Binder mutations at the surface of phosphoglycolate phosphatase

The surface this binder covers on phosphoglycolate phosphatase from Hyphomicrobiales is a mix of helices and loops, with patches of aliphatic and aromatic side chains among many charged ones, especially arginines. The binder is a helical miniprotein of 66 residues.

Target sequence: MPSTLVIFDLDGTLVDTAPDLIESLNHAIEAAELPPFSLEQVNILVGRGVRVMIERAFAFHQKPLDPEMFELCFNRFTEHYIANMPGQSKPYPGIEAALDRLEAAGFDLAVCTNKRDELTDRLLSGLALKNRFRTIIGGDFPNRKPDPRHILATIEKAGATKENSVMIGDSSNDIGAAKSAGVATIAVSFGYTDKPVREYGPDRIIDHYDELTVDLINRLIG

Starting binder: MKLTREEIEVELAEKVKEYLKREGKAAFASDLAAMKLKVYIINTLADLKAANGIDDEDERNREYDV

Co-folded model of the target and the binder:
């Protein structure tokens, strides 16, 4: 019998990476003499990739962003982010206990993330989480989320079925991709969403990983 | 049945109207609130396009990411 597969997004779902992302953004925009952002502004900056994050920072300050300045900020961002990994990034509260419960029930665990493969590996290894996941497909995958093929490839590699799989995520990329794939969805409310996660139409919403129970998953797929 | 681009614009307008009803005057009370509205509009349009098979995503998003 195929095991139940629980698939996690990384940034904003498994790991709170916003402090490091904001710090690297602030380092990057010093080149343009822009004031730094605080974590209170994460929801307008984080969640749709680095290019969007830089563009939104300039838009917030009503400063034009030409291609040359963009490249400078991007290079400063990536050099700073990579040099400081894993930095202040931490698993969300309750995740390790939740993973323990799922493993004890015989569930398989996977990661499906738009984060680049090398950096996904570095982050998960640095947090001692990599070995919890039998399947990891990162952002080097050609058809990354919101394309449903990213999730379907993760399921195929894990030897699971979409009927026995659940996608856990914090954004429209996650929920949209999973719905398009015909995969059950749980949204976390504590990630980097730009709007209430209810608007993405997930099957369930959780506010803390203590709510991620074997019973919840079994009712959802079962 | 997938929506056309014109129908997506109508749906976007409905969602923005709902947003403004929910937020009221707060949507315009600060630079942060105004940016949240702009982000909501941009992201909702992108989500509606994706749900309807319209791929206008800037290929640079993939190139410029970590």
């Amino acid at each position: 019998m195929p095991s139940t597969l629980v698939i996690f997004d990384l940034d904003g779902t498994l790991v709170d990476t916003a402090p490091d992302l904001i710090e690297s953004l602030n380092h990057a925009i010093e080149a343009a003499e822009l004031p730094p952002f605080s974590l209170e502004q994460v929801n307008i900056l984080v969640g749709r990739g680095v290019r969007v994050m830089i563009e939104r920072a300039f838009a917030f300050h009503q400063k034009p962003l030409d291609p040359e300045m963009f490249e400078l900020c991007f290079n400063r961002f990536t050099e700073h982010y990579i040099a400081n990994m894993p930095g202040q990034s931490k698993p969300y509260p309750g995740i390790e206990a939740a993973l323990d419960r799922l493993e004890a029930a015989g569930f398989d665990l996977a990661v499906c993330t738009n984060k680049r493969d090398e950096l996904t590996d570095r982050l998960l290894s640095g947090l001692a989480l990599k070995n919890r996941f039998r399947t990891i497909i990162g952002g080097d995958f050609p058809n990354r989320k919101p394309d449903p093929r990213h999730i379907l490839a993760t399921i195929e590699k894990a030897g699971a079925t979409k009927e026995n799989s659940v996608m856990i995520g914090d954004s429209s990329n996650d929920i949209g991709a999973a719905k398009s794939a015909g995969v059950a969805t749980i949204a976390v409310s504590f990630g980097y969403t730009d709007k209430p996660v209810r608007e993405y139409g997930p099957d369930r919403i959780i506010d803390h990983y203590d709510e991620l129970t074997v019973d919840l998953i079994n009712r959802l797929i079962g | 049945m997938k929506l056309t681009r014109e129908e997506i614009e109508v749906e976007l307008a409905e969602k923005v109207k709902e947003y403004l009803k929910r937020e009221g005057k707060a949507a315009f009370a600060s630079d942060l609130a105004a940016m949240k509205l702009k982000v909501y509009i941009i992201n909702t349009l992108a989500d509606l396009k994706a749900a309807n098979g319209i791929d206008d995503e800037d290929e640079r998003n993939r190139e410029y990411d970590v």

Every structure and binding effect here is computed, not measured. Each trial mutates the working design, meaning the best binder so far, and is judged against it.

1. The mutation p.Asp47Glu lengthens a helix 3 residue that forms salt bridges with target Arg48 and Lys195 and a hydrogen bond with target Ser172. Its predicted annotation is strongly affinity-reducing. The binder can no longer be placed reliably. Since the charge is unchanged, the site probably needs aspartate's shorter reach.

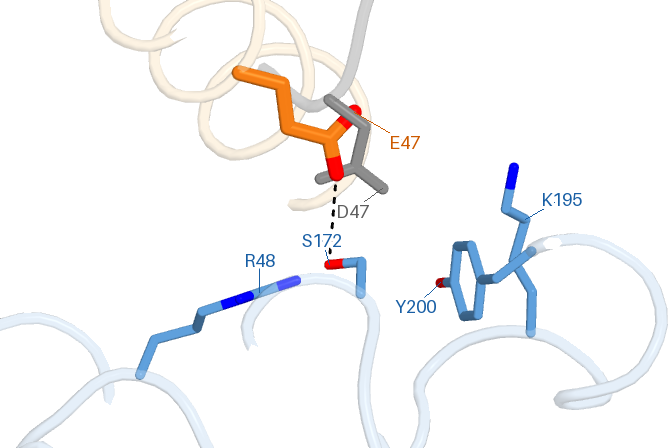
Binder p.Asp47Glu, old side chain gray and new orange, with target Arg48, Ser172, Lys195 and Tyr200 in blue. The close-ups each come from a single predicted structure, whose polar contacts are dashed; a bond that most other predictions lack is treated as absent in the text.

2. Here p.Ile42Glu is examined, at a helix 3 position with no steady target contact. Predicted binding is greatly enhanced, and this becomes the working design. Glu42 forms a salt bridge with target Arg56, which likely explains the gain: an idle hydrophobic residue now complements a nearby charge. Some contacts elsewhere shift too, with binder Asp58 pairing with target Arg144.

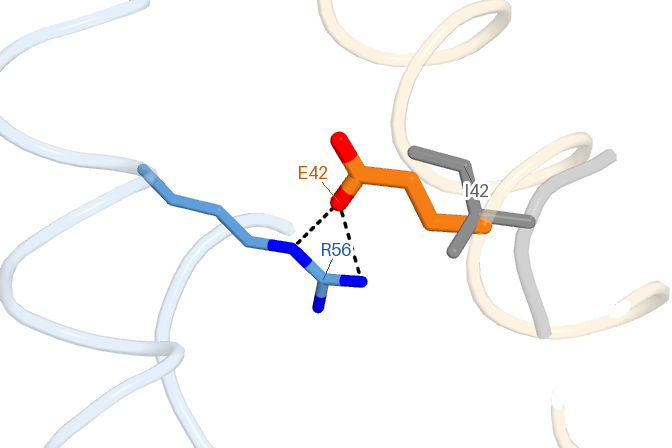
Binder p.Ile42Glu with target Arg56.

3. In helix 4, p.Arg60Glu reverses a charge that pairs with target Glu55 while lying against the like-charged target Arg51. With this change, the binder is expected to bind worse. Glu60 finds no lasting partner, so removing the repulsion apparently does not repay the lost salt bridge and packing.

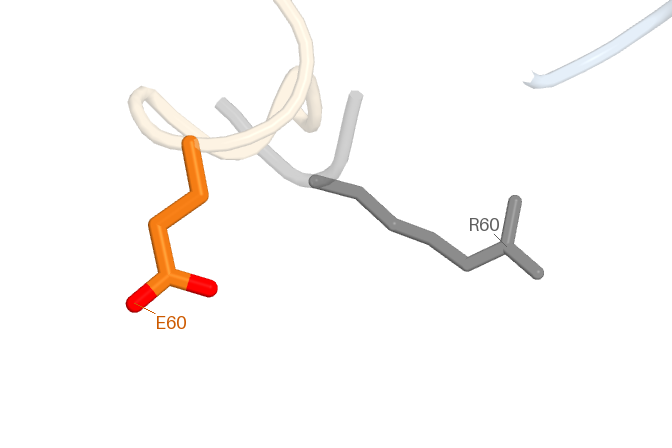
Binder p.Arg60Glu, with the old binder overlaid on the new pose and no target residue near enough to draw.

4. The mutation p.Arg62Tyr replaces a helix 4 arginine that hydrogen-bonds to the target backbone at Gly139, Phe141 and Pro142 and also contacts target Arg116 and Arg144. The computed annotation is affinity-reducing. Tyr62 rests against target Arg51 instead. A phenol probably cannot replace guanidinium as a donor to the loop's carbonyls.

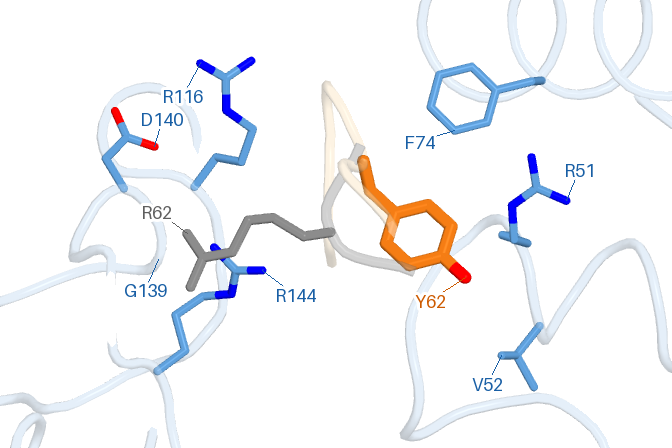
Binder p.Arg62Tyr with target residues including Arg51, Arg116, Gly139 and Arg144.

5. Next comes p.Asn43Asp/p.Asp65Tyr/p.Val66Phe. Binder Asn43 hydrogen-bonds to target Arg56 and Asp194. In the binder's tail, Asp65 engages target Arg144 and the Val50 backbone, while Val66 sits against target Val50, Tyr81 and Leu119. Modelled binding is greatly diminished. Asp43 pairs with target Arg48 and Arg56, and both rings find packing, but these positions lose their bonds to target Asp194, Arg144 and the Arg116 backbone. Those polar links may matter more than added bulk, though no single mutation can be blamed.

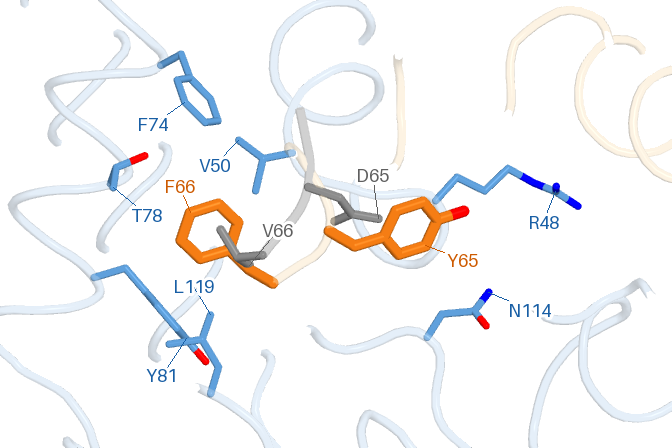
Binder p.Asp65Tyr/p.Val66Phe with target residues including Arg48, Val50, Phe74, Tyr81 and Asn114.

6. With p.Val66Tyr, only the terminal valine changes, which combines its hydrophobic packing with a backbone hydrogen bond to target Arg116. The binder is predicted to bind worse. Tyr66 reaches target Phe74 and Thr78 but gives up target Tyr81 and that hydrogen bond, suggesting that the ring displaces the end of the chain.

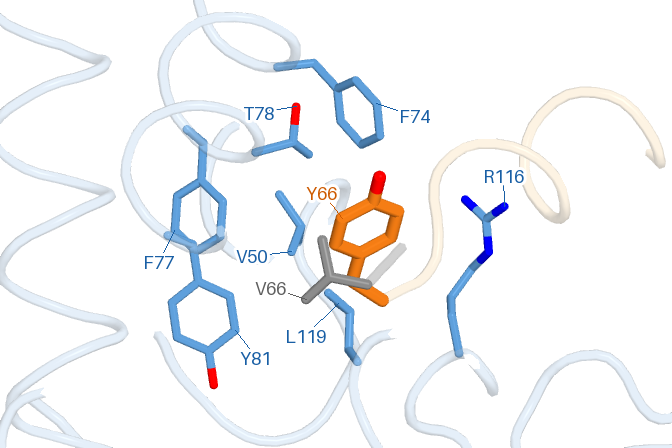
Binder p.Val66Tyr among target Val50, Phe74, Phe77, Thr78, Tyr81, Arg116 and Leu119.

7. The set p.Asp47Thr/p.Ala50Ser/p.Tyr64Arg alters the aspartate held by target Arg48, Ser172 and Lys195, an alanine touching target Pro146, and a tyrosine lying against target Phe70, Glu71 and Phe74. Its predicted annotation is strongly affinity-reducing. The binder docks differently, with Thr47 at target Pro67, Ser50 unengaged and Arg64 paired with target Asp140. Losing charged and aromatic anchors together plausibly undoes the original pose, but their effects cannot be separated.

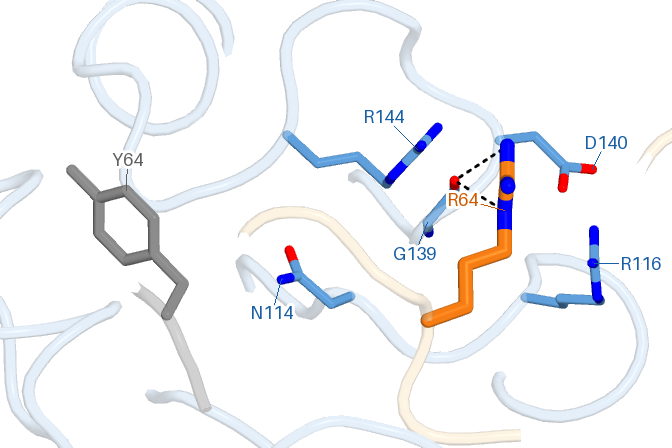
Binder p.Tyr64Arg, with the old binder overlaid on the new pose, near target Asn114, Arg116, Gly139, Asp140 and Arg144.

8. Here p.Lys38Gly removes a helix 3 side chain that only grazes target Ala59. Computed binding is sharply diminished. Gly38 has no steady contact, but so small a loss hardly explains the result. Glycine's flexibility may destabilize the helix that carries much of the interface.

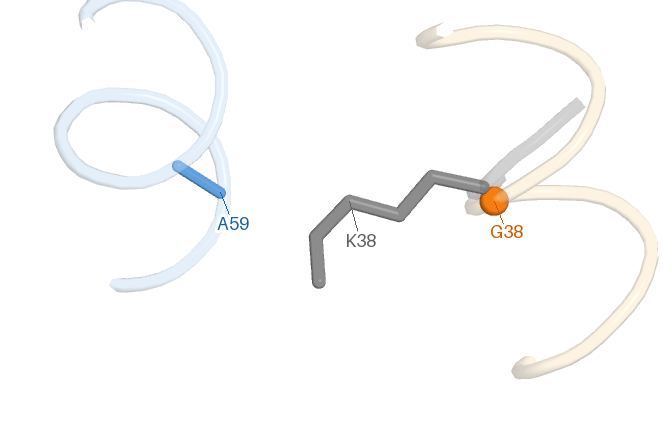
Binder p.Lys38Gly with target Ala59.

9. The mutation p.Asn43Glu replaces the amide that lies against target Arg48 and bridges target Arg56 and Asp194. If it is made, the binder is expected to bind far worse. No dependable pose emerges. An amide can both donate and accept hydrogen bonds, whereas a carboxylate only accepts and may repel target Asp194, a reading that also fits Asp43 in trial 5.

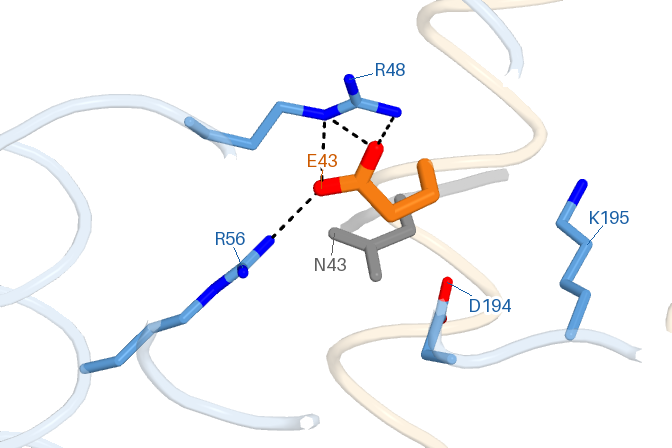
Binder p.Asn43Glu with target Arg48, Arg56, Asp194 and Lys195.

10. In p.Met35Ile, the residue replaced is a helix 3 methionine nestled against target Ile44, Arg56 and Phe60. The modelled annotation is strongly affinity-reducing. Ile35 keeps target Ile44 and Phe60 but misses Arg56, probably because a shorter, branched side chain cannot follow methionine's path.

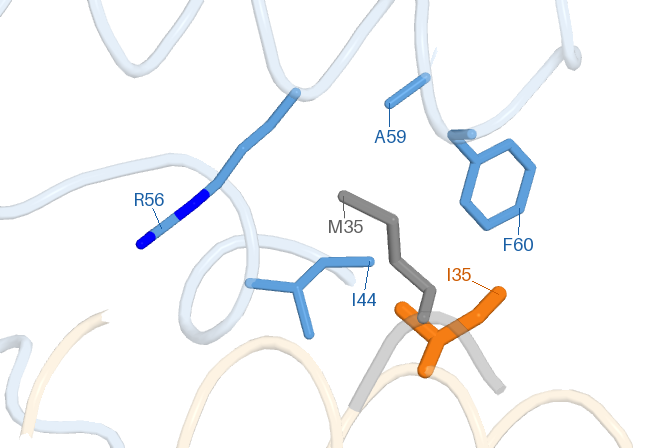
Binder p.Met35Ile with target Ile44, Arg56, Ala59 and Phe60.

11. One helical turn along, p.Val39Leu enlarges a residue that touches target Ile44 and Arg56. Predicted binding is greatly diminished. The model gives no trustworthy placement, so there are no new contacts to interpret. The space between the helices may simply be too tight for leucine.

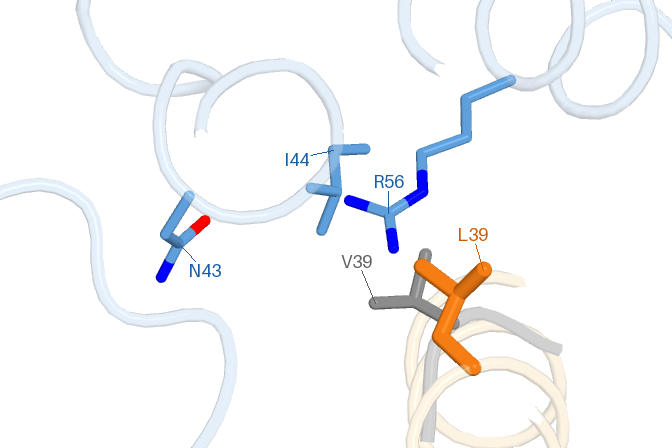
Binder p.Val39Leu with target Asn43, Ile44 and Arg56.

12. The mutation p.Met35Phe puts a ring where methionine meets target Ile44, Arg56 and Phe60. The binder is then predicted to bind far worse. Phe35 retains those partners and adds target Ala59, so its contacts do not explain the drop. Binder Tyr64 loses its backbone hydrogen bond to target Arg51, and the rigid ring may alter how the binder sits.

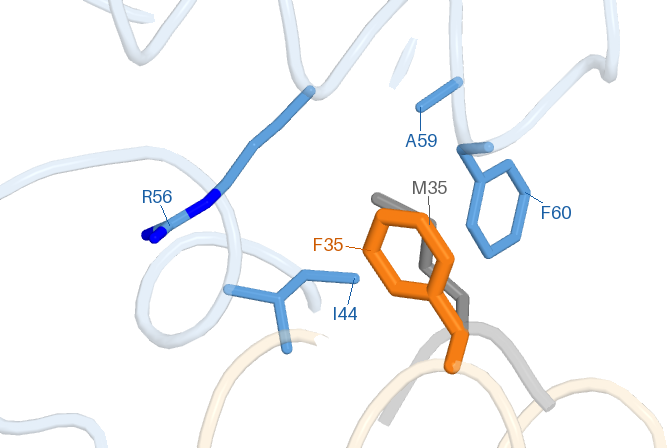
Binder p.Met35Phe with target Ile44, Arg56, Ala59 and Phe60.

13. With p.Val66Asp, a charge replaces the valine lodged against target Val50, Tyr81 and Leu119. The computed annotation is affinity-reducing. Asp66 keeps only target Val50, and the backbone bond to target Arg116 goes. Taken with the aromatic variants, this suggests a pocket suited to something both compact and nonpolar.

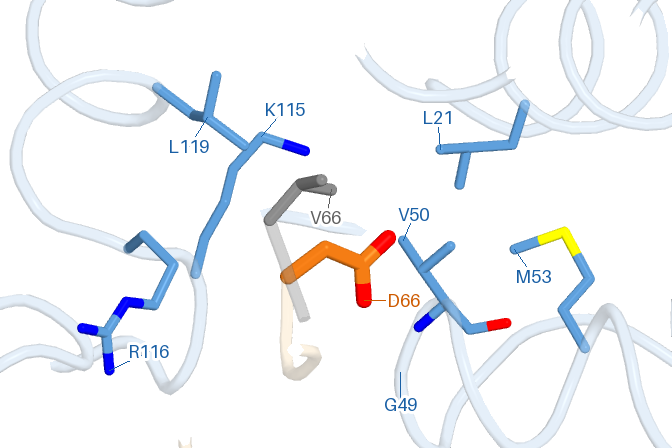
Binder p.Val66Asp with target residues including Val50, Lys115, Arg116 and Leu119.

14. Here p.Met35Leu is examined, again changing the contact with target Ile44, Arg56 and Phe60. Modelled binding is greatly diminished. Like isoleucine, Leu35 loses target Arg56. Since branched and aromatic replacements all fare badly, methionine's slender, flexible shape seems to matter beyond hydrophobicity alone.

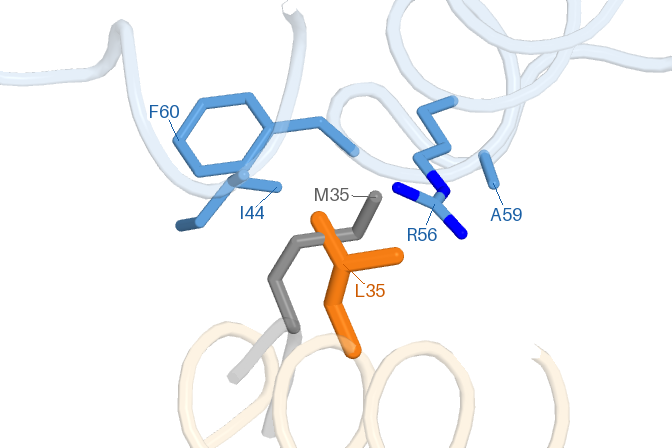
Binder p.Met35Leu with target Ile44, Arg56, Ala59 and Phe60.

15. The mutation p.Asp55Asn neutralizes a helix 4 residue with no persistent target contact. With it, the binder is expected to bind better, and it joins Glu42 in the working design. Asn55 has no steady partner either, so the contacts leave the gain unexplained. Less repulsion within this acidic stretch of the binder is one possibility.

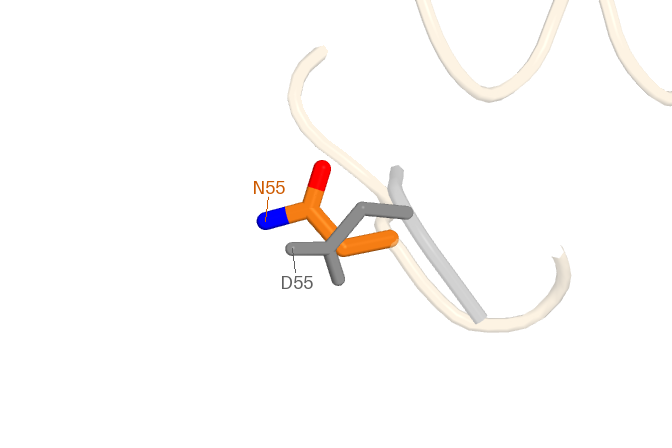
Binder p.Asp55Asn, with no target residue near enough to draw.

16. The set p.Asp31Lys/p.Lys38Arg/p.Asp58Asn changes an aspartate brushing target Phe60, a lysine now resting on target Ala59, and an aspartate paired with target Arg144. Its predicted annotation is affinity-enhancing, and all three are kept. Lys31 lies against target Phe60, Arg38 retains target Ala59, and Asn58 trades the salt bridge for packing against target Pro146. Binder Met35 also reaches target Ala59, and binder Val39 reaches target Asp194. Helix 3 may be seated more snugly, though no one mutation can take the credit.

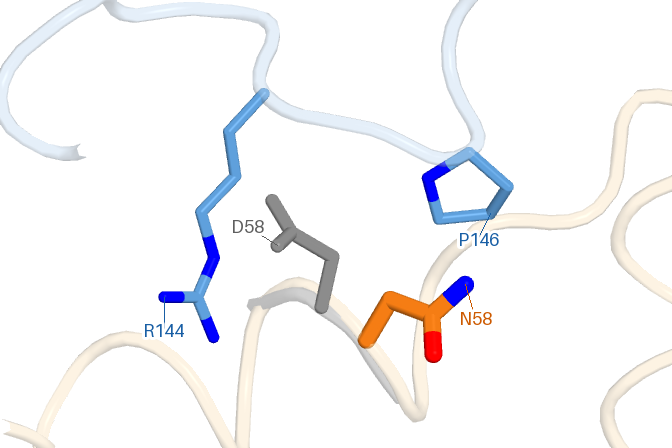
Binder p.Asp58Asn with target Arg144 and Pro146.

The best design overall comes from trial 16. It carries p.Asp31Lys/p.Lys38Arg/p.Ile42Glu/p.Asp55Asn/p.Asp58Asn, has a confidently modelled interface, and is predicted to bind far better than the start.

Final binder: MKLTREEIEVELAEKVKEYLKREGKAAFASKLAAMKLRVYIENTLADLKAANGINDENERNREYDV

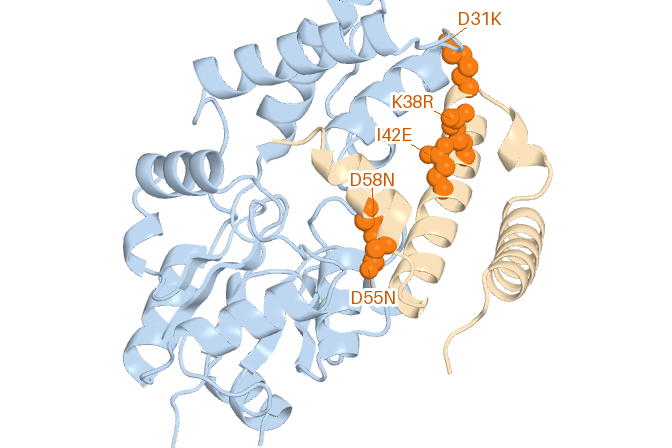
The final complex, with the target pale blue, the binder pale orange and side chains that differ from the start as orange spheres.

For this target, the predictions favor an interface carried by binder helix 3, helix 4 and the tail. Helix 3 does best with flexible Met35 and small Val39 against the patch around target Ile44, an acid at 42 for target Arg56, neutral Asn43 between target Arg56 and Asp194, and short, acidic Asp47 by target Arg48 and Ser172. Binder position 38 suits a helix-friendly lysine or arginine.

Further along, they favor binder Arg60 for target Glu55, Arg62 for the backbone of the target's Gly139 loop, and compact, nonpolar Val66 at the tip. Asn55 is preferred to aspartate, while support for binder Lys31, Asn58, Tyr64 and Asp65 comes only from contacts and combined mutations. The changes to avoid, by these predictions, are glycine at 38, branching or rings at 35, extra length at 39 or 47, aromatics at 62 or 66, and acids at 43, 60 or 66, however rich in arginine the target looks.